# Refining a nanobody against CyaY

The starting design is a 120-residue nanobody modelled against CyaY, an iron-sulfur cluster assembly protein from Pseudomonadota. Its three binding loops, CDR1 to CDR3, lie along an acidic helical face of the target, while framework residues add contacts nearby. All structures and binding changes here are computed predictions, with no measurement to confirm them.

Target sequence: MDESEFNQKVDELLTTIEDIIDEIIEEQDLDIDFETAGGILTLQFEDSSRIIINRQTPLRQIWVATRSGGFHFAFHPENNQWREEKTGAELFAELSRHCSASAGNDVVLEV

Starting design: QVQLVESGGGLVQAGGSLRLSCAASGSIFRVFLMGWYRQAPGKQREVVATSTRRGGTLYADSVKGRFTISRDNDKNTVDLQMNNLKPEDTADYYCRARILTSSRPYGFYWGQGTQVTVSS

In silico complex, binder last:
């Protein structure tokens, strides 16, 4: 996938994640702040923890930084999924797990 | 009580077009994420396209440029315009939505499905 295709795919992904987070905040009346600046999506939780979603364009990867560490995801066209390189874990499932831990509630990001 | 009802499936020749529609009804406070999923015989169910309430969209690579998802938040409907159909698009198509009901358990709801067959 060339750089332009990668950047467009990531832009669409980040927009969808942002929209879903906003919907969940409304659904559950959660205190989560989020901001996208310079193509980086930052979620800030009431406990001051952050989840940062950034692109690593030369690697065609997404980097997710959490309190427990950083995780790299590559796109798998056969499944239409972003999967973590070490574990094969699916991006939205992993975001759900980390957001739930930081929010103290069940936060489910699914597509 | 919430229901999702799909319509618009059928038999079409390769290269043709179909428009699927899905309507959410019942005791609904708000419909959030909506999307189309499909399952071909012998395969796992896969995402085709999703649309957030604010307008964010995602498409499977296999359909991008050929399929267009759109929604009407006033009617709680989501449509899938499918152009340049291929035999590989043959599947059962399902609507899915994240819905907050008036009784306040939020959750995902599935439609019963509509079959699309693309002949060569």
């Amino acid at each position: 996938m060339d750089e332009s295709e990668f950047n467009q795919k990531v832009d669409e992904l980040l927009t969808t994640i942002e929209d879903i987070i906003d919907e969940i905040i409304e659904e559950q009346d959660l205190d989560i702040d989020f901001e996208t600046a310079g193509g980086i999506l930052t979620l800030q939780f009431e406990d001051s923890s952050r989840i940062i979603i950034n692109r690593q364009t030369p690697l065609r990867q997404i980097w997710v930084a959490t309190r427990s560490g950083g995780f790299h995801f590559a796109f798998h066209p056969e499944n239409n999924q972003w999967r973590e390189e070490k574990t094969g874990a699916e991006l939205f499932a992993e975001l759900s797990r980390h957001c739930s831990a930081s929010a103290g509630n069940d936060v489910v990001l699914e597509v | 009580q919430v229901q999702l009802v799909e319509s618009g499936g059928g038999l079409v020749q390769a290269g043709g077009s179909l428009r699927l529609s899905c309507a959410a009804s019942g005791s609904i406070f708000r419909v959030f994420l909506m999307g189309w999923y499909r399952q071909a015989p012998g395969k796992q169910r896969e995402v085709v396209a999703t649309s957030t309430r604010r307008g964010g969209t995602l498409y499977a690579d296999s359909v991008k440029g050929r399929f267009t998802i759109s929604r009407d938040n006033d009617k709680n409907t989501v449509d899938l315009q499918m152009n340049n159909l291929k035999p590989e698009d043959t599947a059962d198509y399902y609507c899915r939505a994240r819905i907050l009901t008036s009784s306040r358990p939020y959750g995902f709801y599935w439609g019963q499905g509509t079959q699309v067959t693309v002949s060569s």

Numbering runs sequentially along each chain rather than following an antibody scheme. All changes are made in the binder.

## 1. Leu33 to Gln

Problem: Does changing Leu33 to Gln in CDR1 reduce binding?

Solution: Yes, predicted binding falls sharply. Leu33 rests against the target's final residue, Val111, and its backbone hydrogen-bonds to the target's Glu23. The variant cannot be placed reliably, perhaps because a polar amide makes a poor partner for valine. The starting design stays.

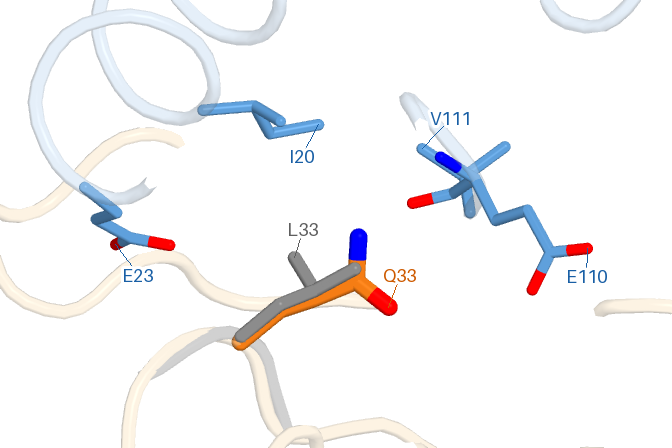
Leu33 to Gln, overlaid on the earlier pose near target Glu23 and Val111, with the old side chain gray, the new one orange and target residues blue. Each close-up shows one of several predicted models, with close polar atoms joined by dashes; the text follows the consensus of the predictions, so the two can differ.

## 2. Leu58 to Ser

Problem: Imagine the starting design with only Leu58 changed to Ser. How would its affinity compare?

Solution: Much lower affinity is predicted. Leu58, in CDR2, lies against the target's helix at Glu12 and Thr16. With serine, no dependable binding position emerges. This short, polar side chain probably cannot cover the surface that leucine does.

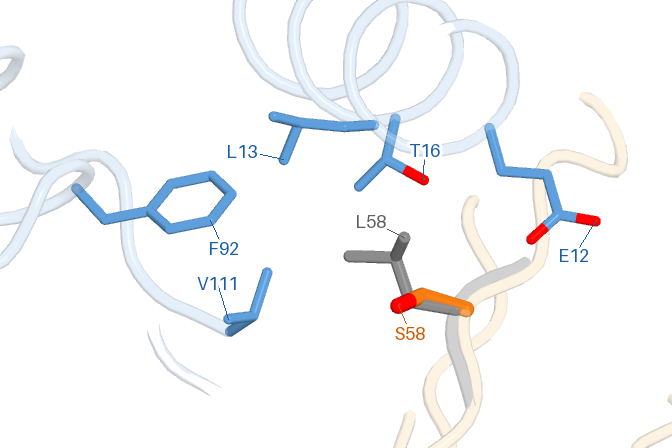
Leu58 to Ser, overlaid on the earlier pose near target Glu12, Leu13 and Thr16.

## 3. Arg98 to Tyr

Problem: How would you describe the impact of Arg98 to Tyr in CDR3?

Solution: Strongly negative, the prediction says. Arg98 forms a salt bridge with the target's Glu27, touches its Ile24 and hydrogen-bonds to its Val108 backbone. The variant's placement is uncertain. Losing a positive charge beside this acidic helix is a plausible cause.

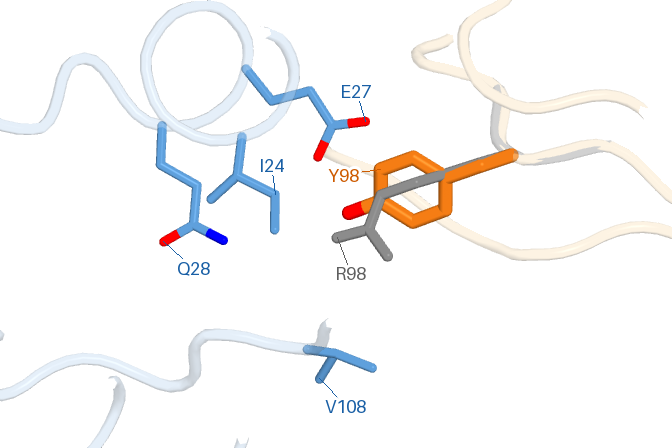
Arg98 to Tyr, overlaid on the earlier pose near target Ile24, Glu27 and Val108.

## 4. Thr52 to Tyr

Problem: Assuming the Thr52 to Tyr variant were built, would it beat the starting design?

Solution: Probably not; it is predicted to fall far short. Thr52, in CDR2, nestles against the target's Thr16 and Asp19 and hydrogen-bonds to the latter. The tyrosine variant has no trustworthy fit, suggesting that the site suits a compact side chain.

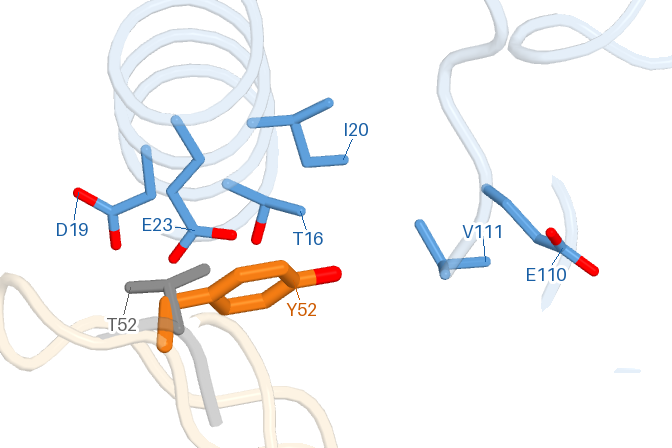
Thr52 to Tyr, with target Thr16, Asp19 and Ile20.

## 5. Gly56 to Ala and Tyr106 to Ala

Problem: Does changing both Gly56 and Tyr106 to Ala reduce binding?

Solution: No, predicted binding rises greatly. In CDR2, Ala56 keeps glycine's backbone hydrogen bond to the target's Asp19 and adds contact with its Thr15 and Thr16. In CDR3, Ala106 gives up tyrosine's hydrogen bond to the target's Gln28 but gains a backbone one to its Glu27. Elsewhere, the binder's Phe32 leaves the target's Glu26, and its Arg98 releases the target's Val108 backbone.

A closer fit at either site could explain the gain. Both alanines are carried forward in the best design so far.

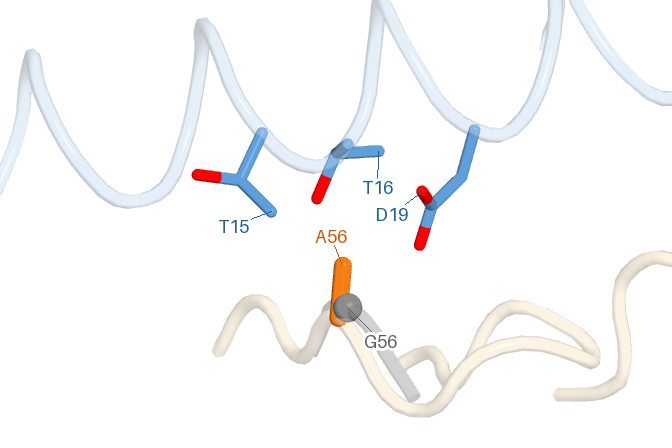
Gly56 to Ala, with target Thr15, Thr16 and Asp19.

## 6. Ala106 to Tyr

Problem: Imagine the best design so far with only Ala106 changed back to Tyr. How would its affinity compare?

Solution: Lower affinity is expected. Tyrosine touches the target's Glu27 and Gln28, and the binder's Arg98 regains contact with target Ile24 and Val108, but the backbone hydrogen bond from position 106 to Glu27 disappears. Alanine therefore seems to contribute in its own right, perhaps by letting the loop approach the helix. It stays.

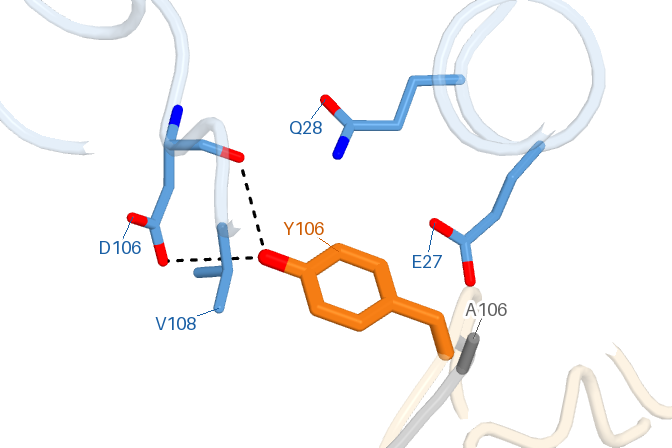
Ala106 to Tyr, with target Glu27, Gln28 and Val108.

## 7. Thr52 to Asn and Thr57 to Leu

Problem: What is the impact of combining Thr52 to Asn with Thr57 to Leu in CDR2?

Solution: Very negative, according to the prediction. Thr52 hydrogen-bonds to the target's Asp19, whereas Thr57 only grazes its Glu12 and Thr16. The variant cannot be positioned with confidence. Asparagine may miss threonine's bonding geometry, but this pair cannot show which change is responsible.

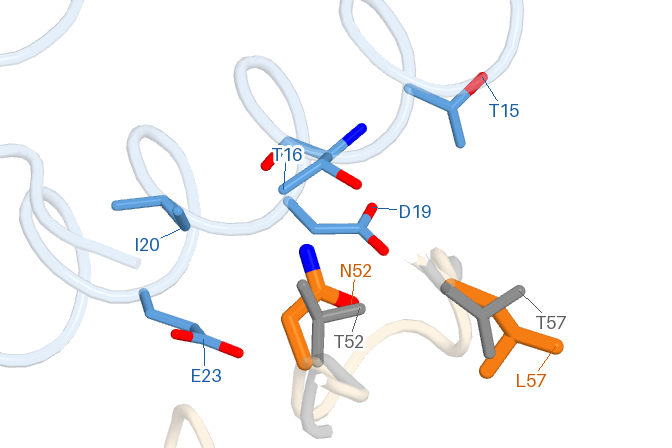
Thr52 to Asn and Thr57 to Leu, overlaid on the earlier pose near target Thr16 and Asp19.

## 8. Leu58 to Pro

Problem: If the Leu58 to Pro variant were built, would it beat the best design so far?

Solution: Probably not; its predicted binding is far weaker. Leu58 here covers the target's Glu12, Leu13 and Thr16, and the proline variant finds no reliable position. Like serine, proline lacks leucine's reach, and it may also distort the backbone.

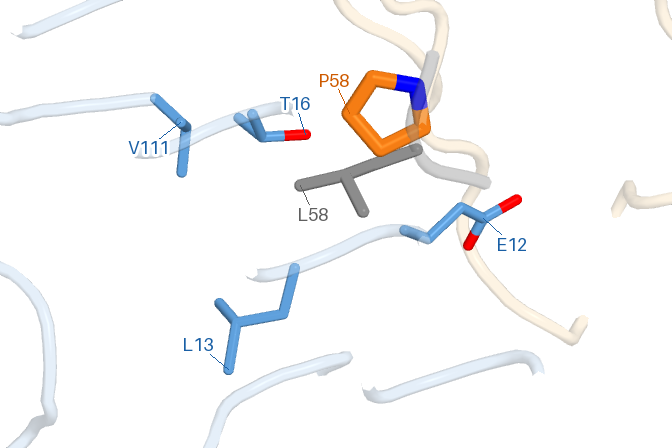
Leu58 to Pro, with target Glu12, Leu13 and Thr16.

## 9. Thr52 to Gln and Arg53 to Lys

Problem: Does pairing Thr52 to Gln with Arg53 to Lys reduce binding?

Solution: Yes, a steep drop is predicted. These CDR2 neighbours hydrogen-bond to the target's helix, Thr52 to Asp19 and Arg53, through its backbone, to Glu23. The variant's arrangement is unresolved. Lysine preserves the charge, so the longer glutamine is a likely suspect, though neither change is tested alone.

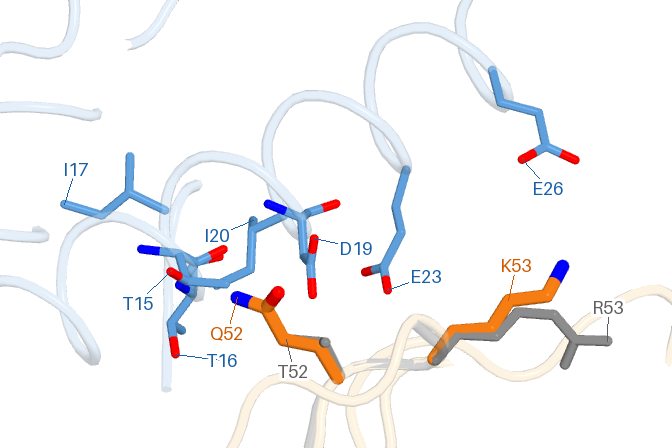
Thr52 to Gln and Arg53 to Lys, overlaid on the earlier pose near target Asp19 and Glu23.

## 10. Arg54 to Lys

Problem: Imagine a variant that differs only by Arg54 to Lys in CDR2. How would its affinity compare?

Solution: Higher affinity is predicted. Both side chains lie against the target's Asp19 and form a salt bridge with its Asp22. A positive charge suits these acidic partners, but the contacts do not explain lysine's advantage. Lys54 joins the two alanines in the best design so far.

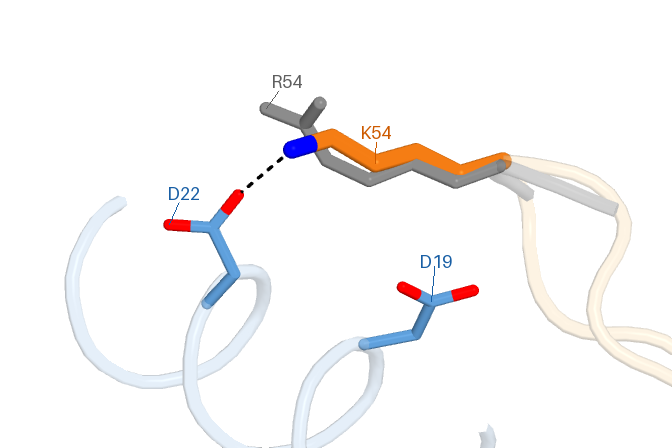
Arg54 to Lys, with target Asp19 and Asp22.

## 11. Phe32 to Leu

Problem: How would you describe the impact of Phe32 to Leu in CDR1?

Solution: Negligible, most likely, as predicted binding is about level. Phenylalanine spans the target's Glu23 and Glu27, while leucine reaches only Glu23. The ring's extra contact appears to add little. With nothing gained, Phe32 stays.

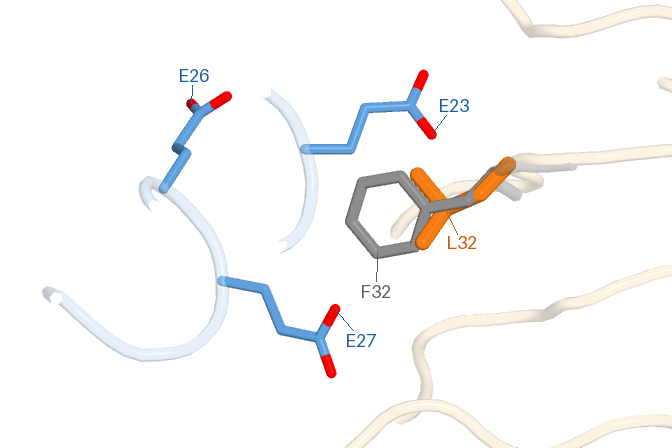
Phe32 to Leu, with target Glu23, Glu26 and Glu27.

## 12. Leu33 to Ile and Leu58 to Val

Problem: Would a variant with Leu33 to Ile and Leu58 to Val beat the best design so far?

Solution: Probably not; it is expected to trail badly. Ile33 still meets the target's Val111, but Val58 only brushes its Glu12 and Thr16. The binder's Tyr37 and Thr50 lose Val111, its Asp61 leaves the target's Phe75, and its Lys64 comes near the target's like-charged Lys9. Shortening position 58 may loosen this whole side, although both changes could contribute.

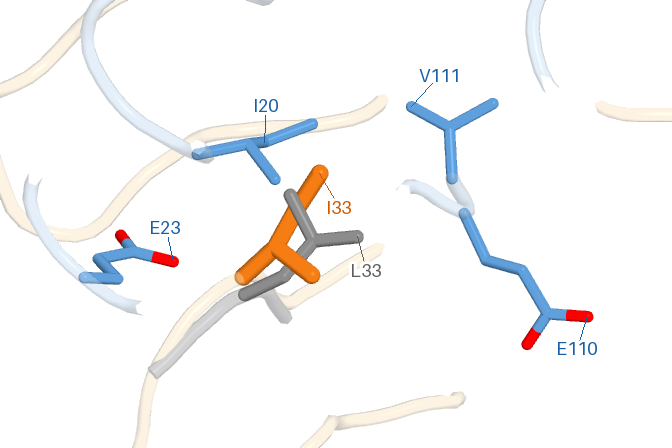
Leu33 to Ile, with target Ile20, Glu23 and Val111.

## 13. Phe32 to Pro and Leu33 to Ile

Problem: Does combining Phe32 to Pro with Leu33 to Ile reduce binding?

Solution: No, predicted binding holds. Pro32 keeps the target's Glu23 but loses its Glu27, and Ile33 touches its Ile20 as well as Val111. The binder's Arg30 and Arg53 gain salt bridges to Glu23, possibly offsetting lost hydrogen bonds to Glu23 and Glu27. That Ile33 is tolerated here points toward Val58 as the trouble in variant 12. Neither change is kept.

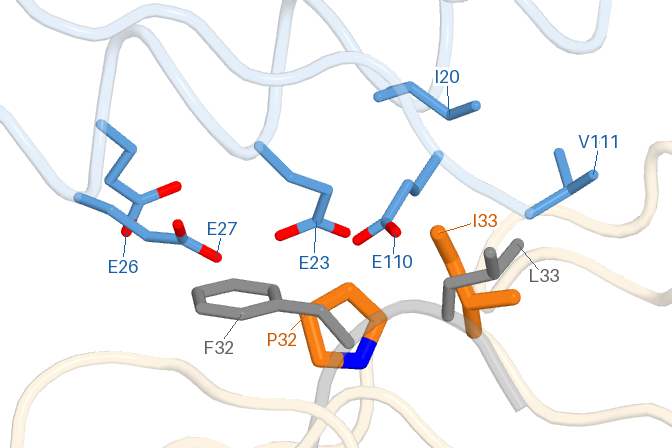
Phe32 to Pro and Leu33 to Ile, with target Ile20, Glu23, Glu27 and Val111.

## 14. Thr52 to Arg and Phe108 to Asn

Problem: Imagine changing both Thr52 to Arg and Phe108 to Asn. How would affinity compare?

Solution: The modelled affinity is much lower. Arg52 abandons the target's Thr16 and Asp19 for its Ile20, Glu23 and Glu110 backbone. In CDR3, Asn108 loses phenylalanine's contact with Glu110. The binder shifts, pulling its Leu33, Tyr37 and Thr50 off the target's Val111. A new salt bridge to Glu23 apparently cannot repay that disruption, which either change could cause.

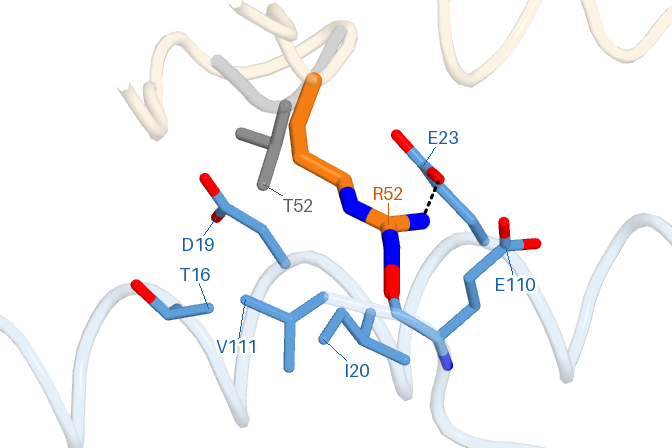
Thr52 to Arg, with target Asp19, Ile20, Glu23 and Glu110.

## 15. Arg96 to Asn

Problem: What is the impact of Arg96 to Asn in CDR3?

Solution: Negative, in the prediction. Arg96 forms a salt bridge with the target's Glu110, while the shorter, neutral asparagine makes no lasting contact. The binder's Phe108 picks up the target's Val108, but this seems too little to replace the charge pair.

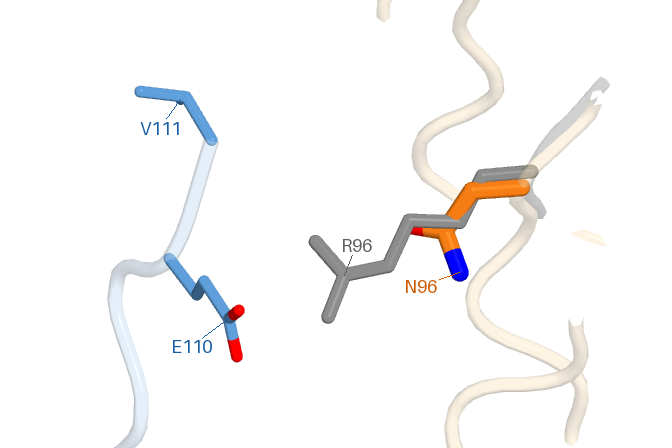
Arg96 to Asn, with target Glu110 and Val111.

## 16. Thr57 to Leu

Problem: Assuming the Thr57 to Leu variant were built, would it beat the best design so far?

Solution: Probably not; it is predicted to fall short. Both residues merely skim the target's Glu12 and Thr16, so the contacts offer no explanation. The loss is milder than in variant 7, hinting that Asn52 added harm there, although that variant also lacks Lys54.

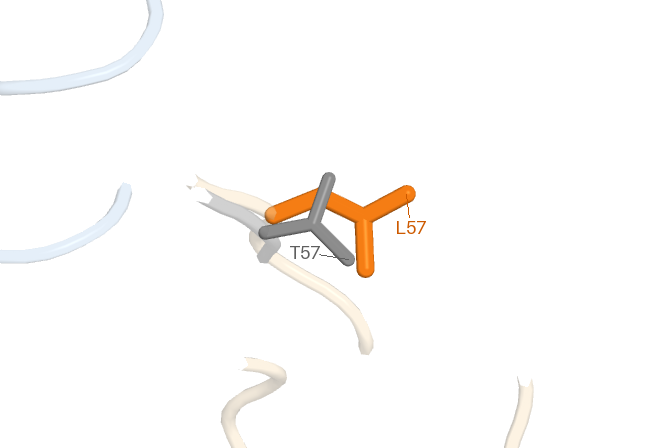
Thr57 to Leu, with no target residue close enough to be drawn.

## 17. Ala56 to Ile and Arg104 to Tyr

Problem: Does pairing Ala56 to Ile with Arg104 to Tyr reduce binding?

Solution: Yes, a large loss is predicted. Ala56 fits closely against the target's Thr15, Thr16 and Asp19, and Arg104, in CDR3, hydrogen-bonds to the backbone of its Glu27. The variant has no credible placement. Isoleucine may crowd the helix, and tyrosine removes a positive charge, but their effects cannot be separated.

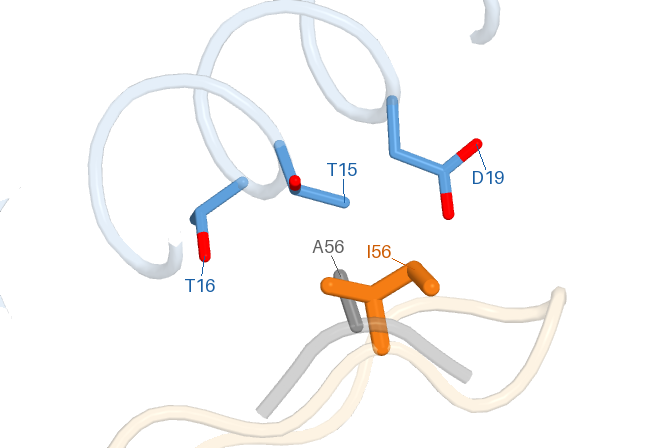
Ala56 to Ile, with target Thr15, Thr16 and Asp19.

## 18. Ala106 to Tyr with Lys54 present

Problem: Imagine Ala106 changed to Tyr now that Lys54 is in place. How would affinity compare?

Solution: Lower affinity is again predicted. Tyrosine touches the target's Glu27, but the binder's positions 104 and 106 both lose their hydrogen bonds to that residue. Regained contacts with the target's Glu26 and Val108 do not seem to compensate. As in variant 6, the ring may hold CDR3 away from its better position.

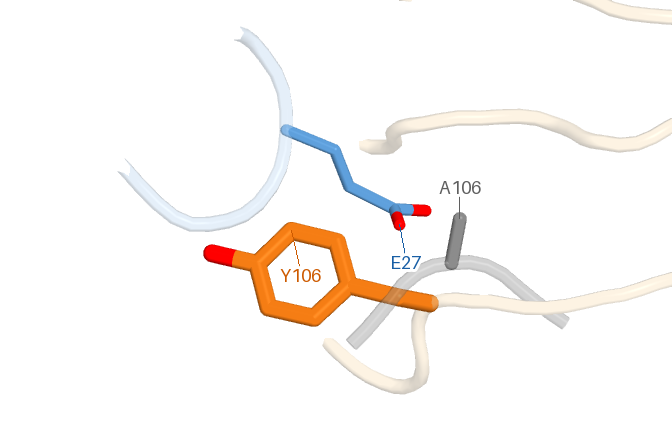
Ala106 to Tyr, with target Glu27.

## The resulting design

The best design overall is variant 10, carrying Arg54 to Lys, Gly56 to Ala and Tyr106 to Ala. It is predicted to bind far better than the start, with a confidently modelled interface.

Final design: QVQLVESGGGLVQAGGSLRLSCAASGSIFRVFLMGWYRQAPGKQREVVATSTRKGATLYADSVKGRFTISRDNDKNTVDLQMNNLKPEDTADYYCRARILTSSRPAGFYWGQGTQVTVSS

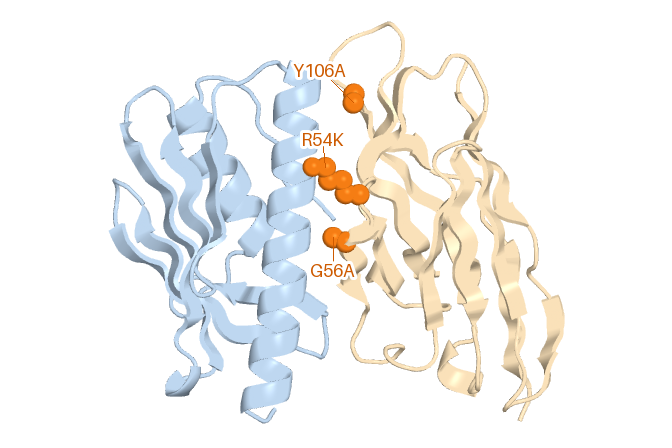
The final complex, with the target pale blue, the binder pale orange and the side chains that differ from the start as orange spheres.

## What CyaY wants from a binder

Along the target's helix, the predictions favor a close fit from CDR2: compact, hydrogen-bonding Thr52 at Asp19, small Ala56 beside Thr15 and Thr16, and a full-length hydrophobic Leu58 over Glu12 and Thr16. In CDR3, they favor alanine over tyrosine at 106, where the backbone bonds to the target's Glu27.

They also favor positive side chains facing the target's acidic residues: Lys54 at Asp22, Arg98 at Glu27 and Arg96 at Glu110. The target's Val111 appears to want a hydrophobic partner at binder position 33, supported by Tyr37 and Thr50, while binder position 32 is more forgiving.

The predictions argue against bulk at binder positions 52 and 106, shorter side chains at 58, a polar one at 33, leucine at 57, and removing the charge at 96 or 98.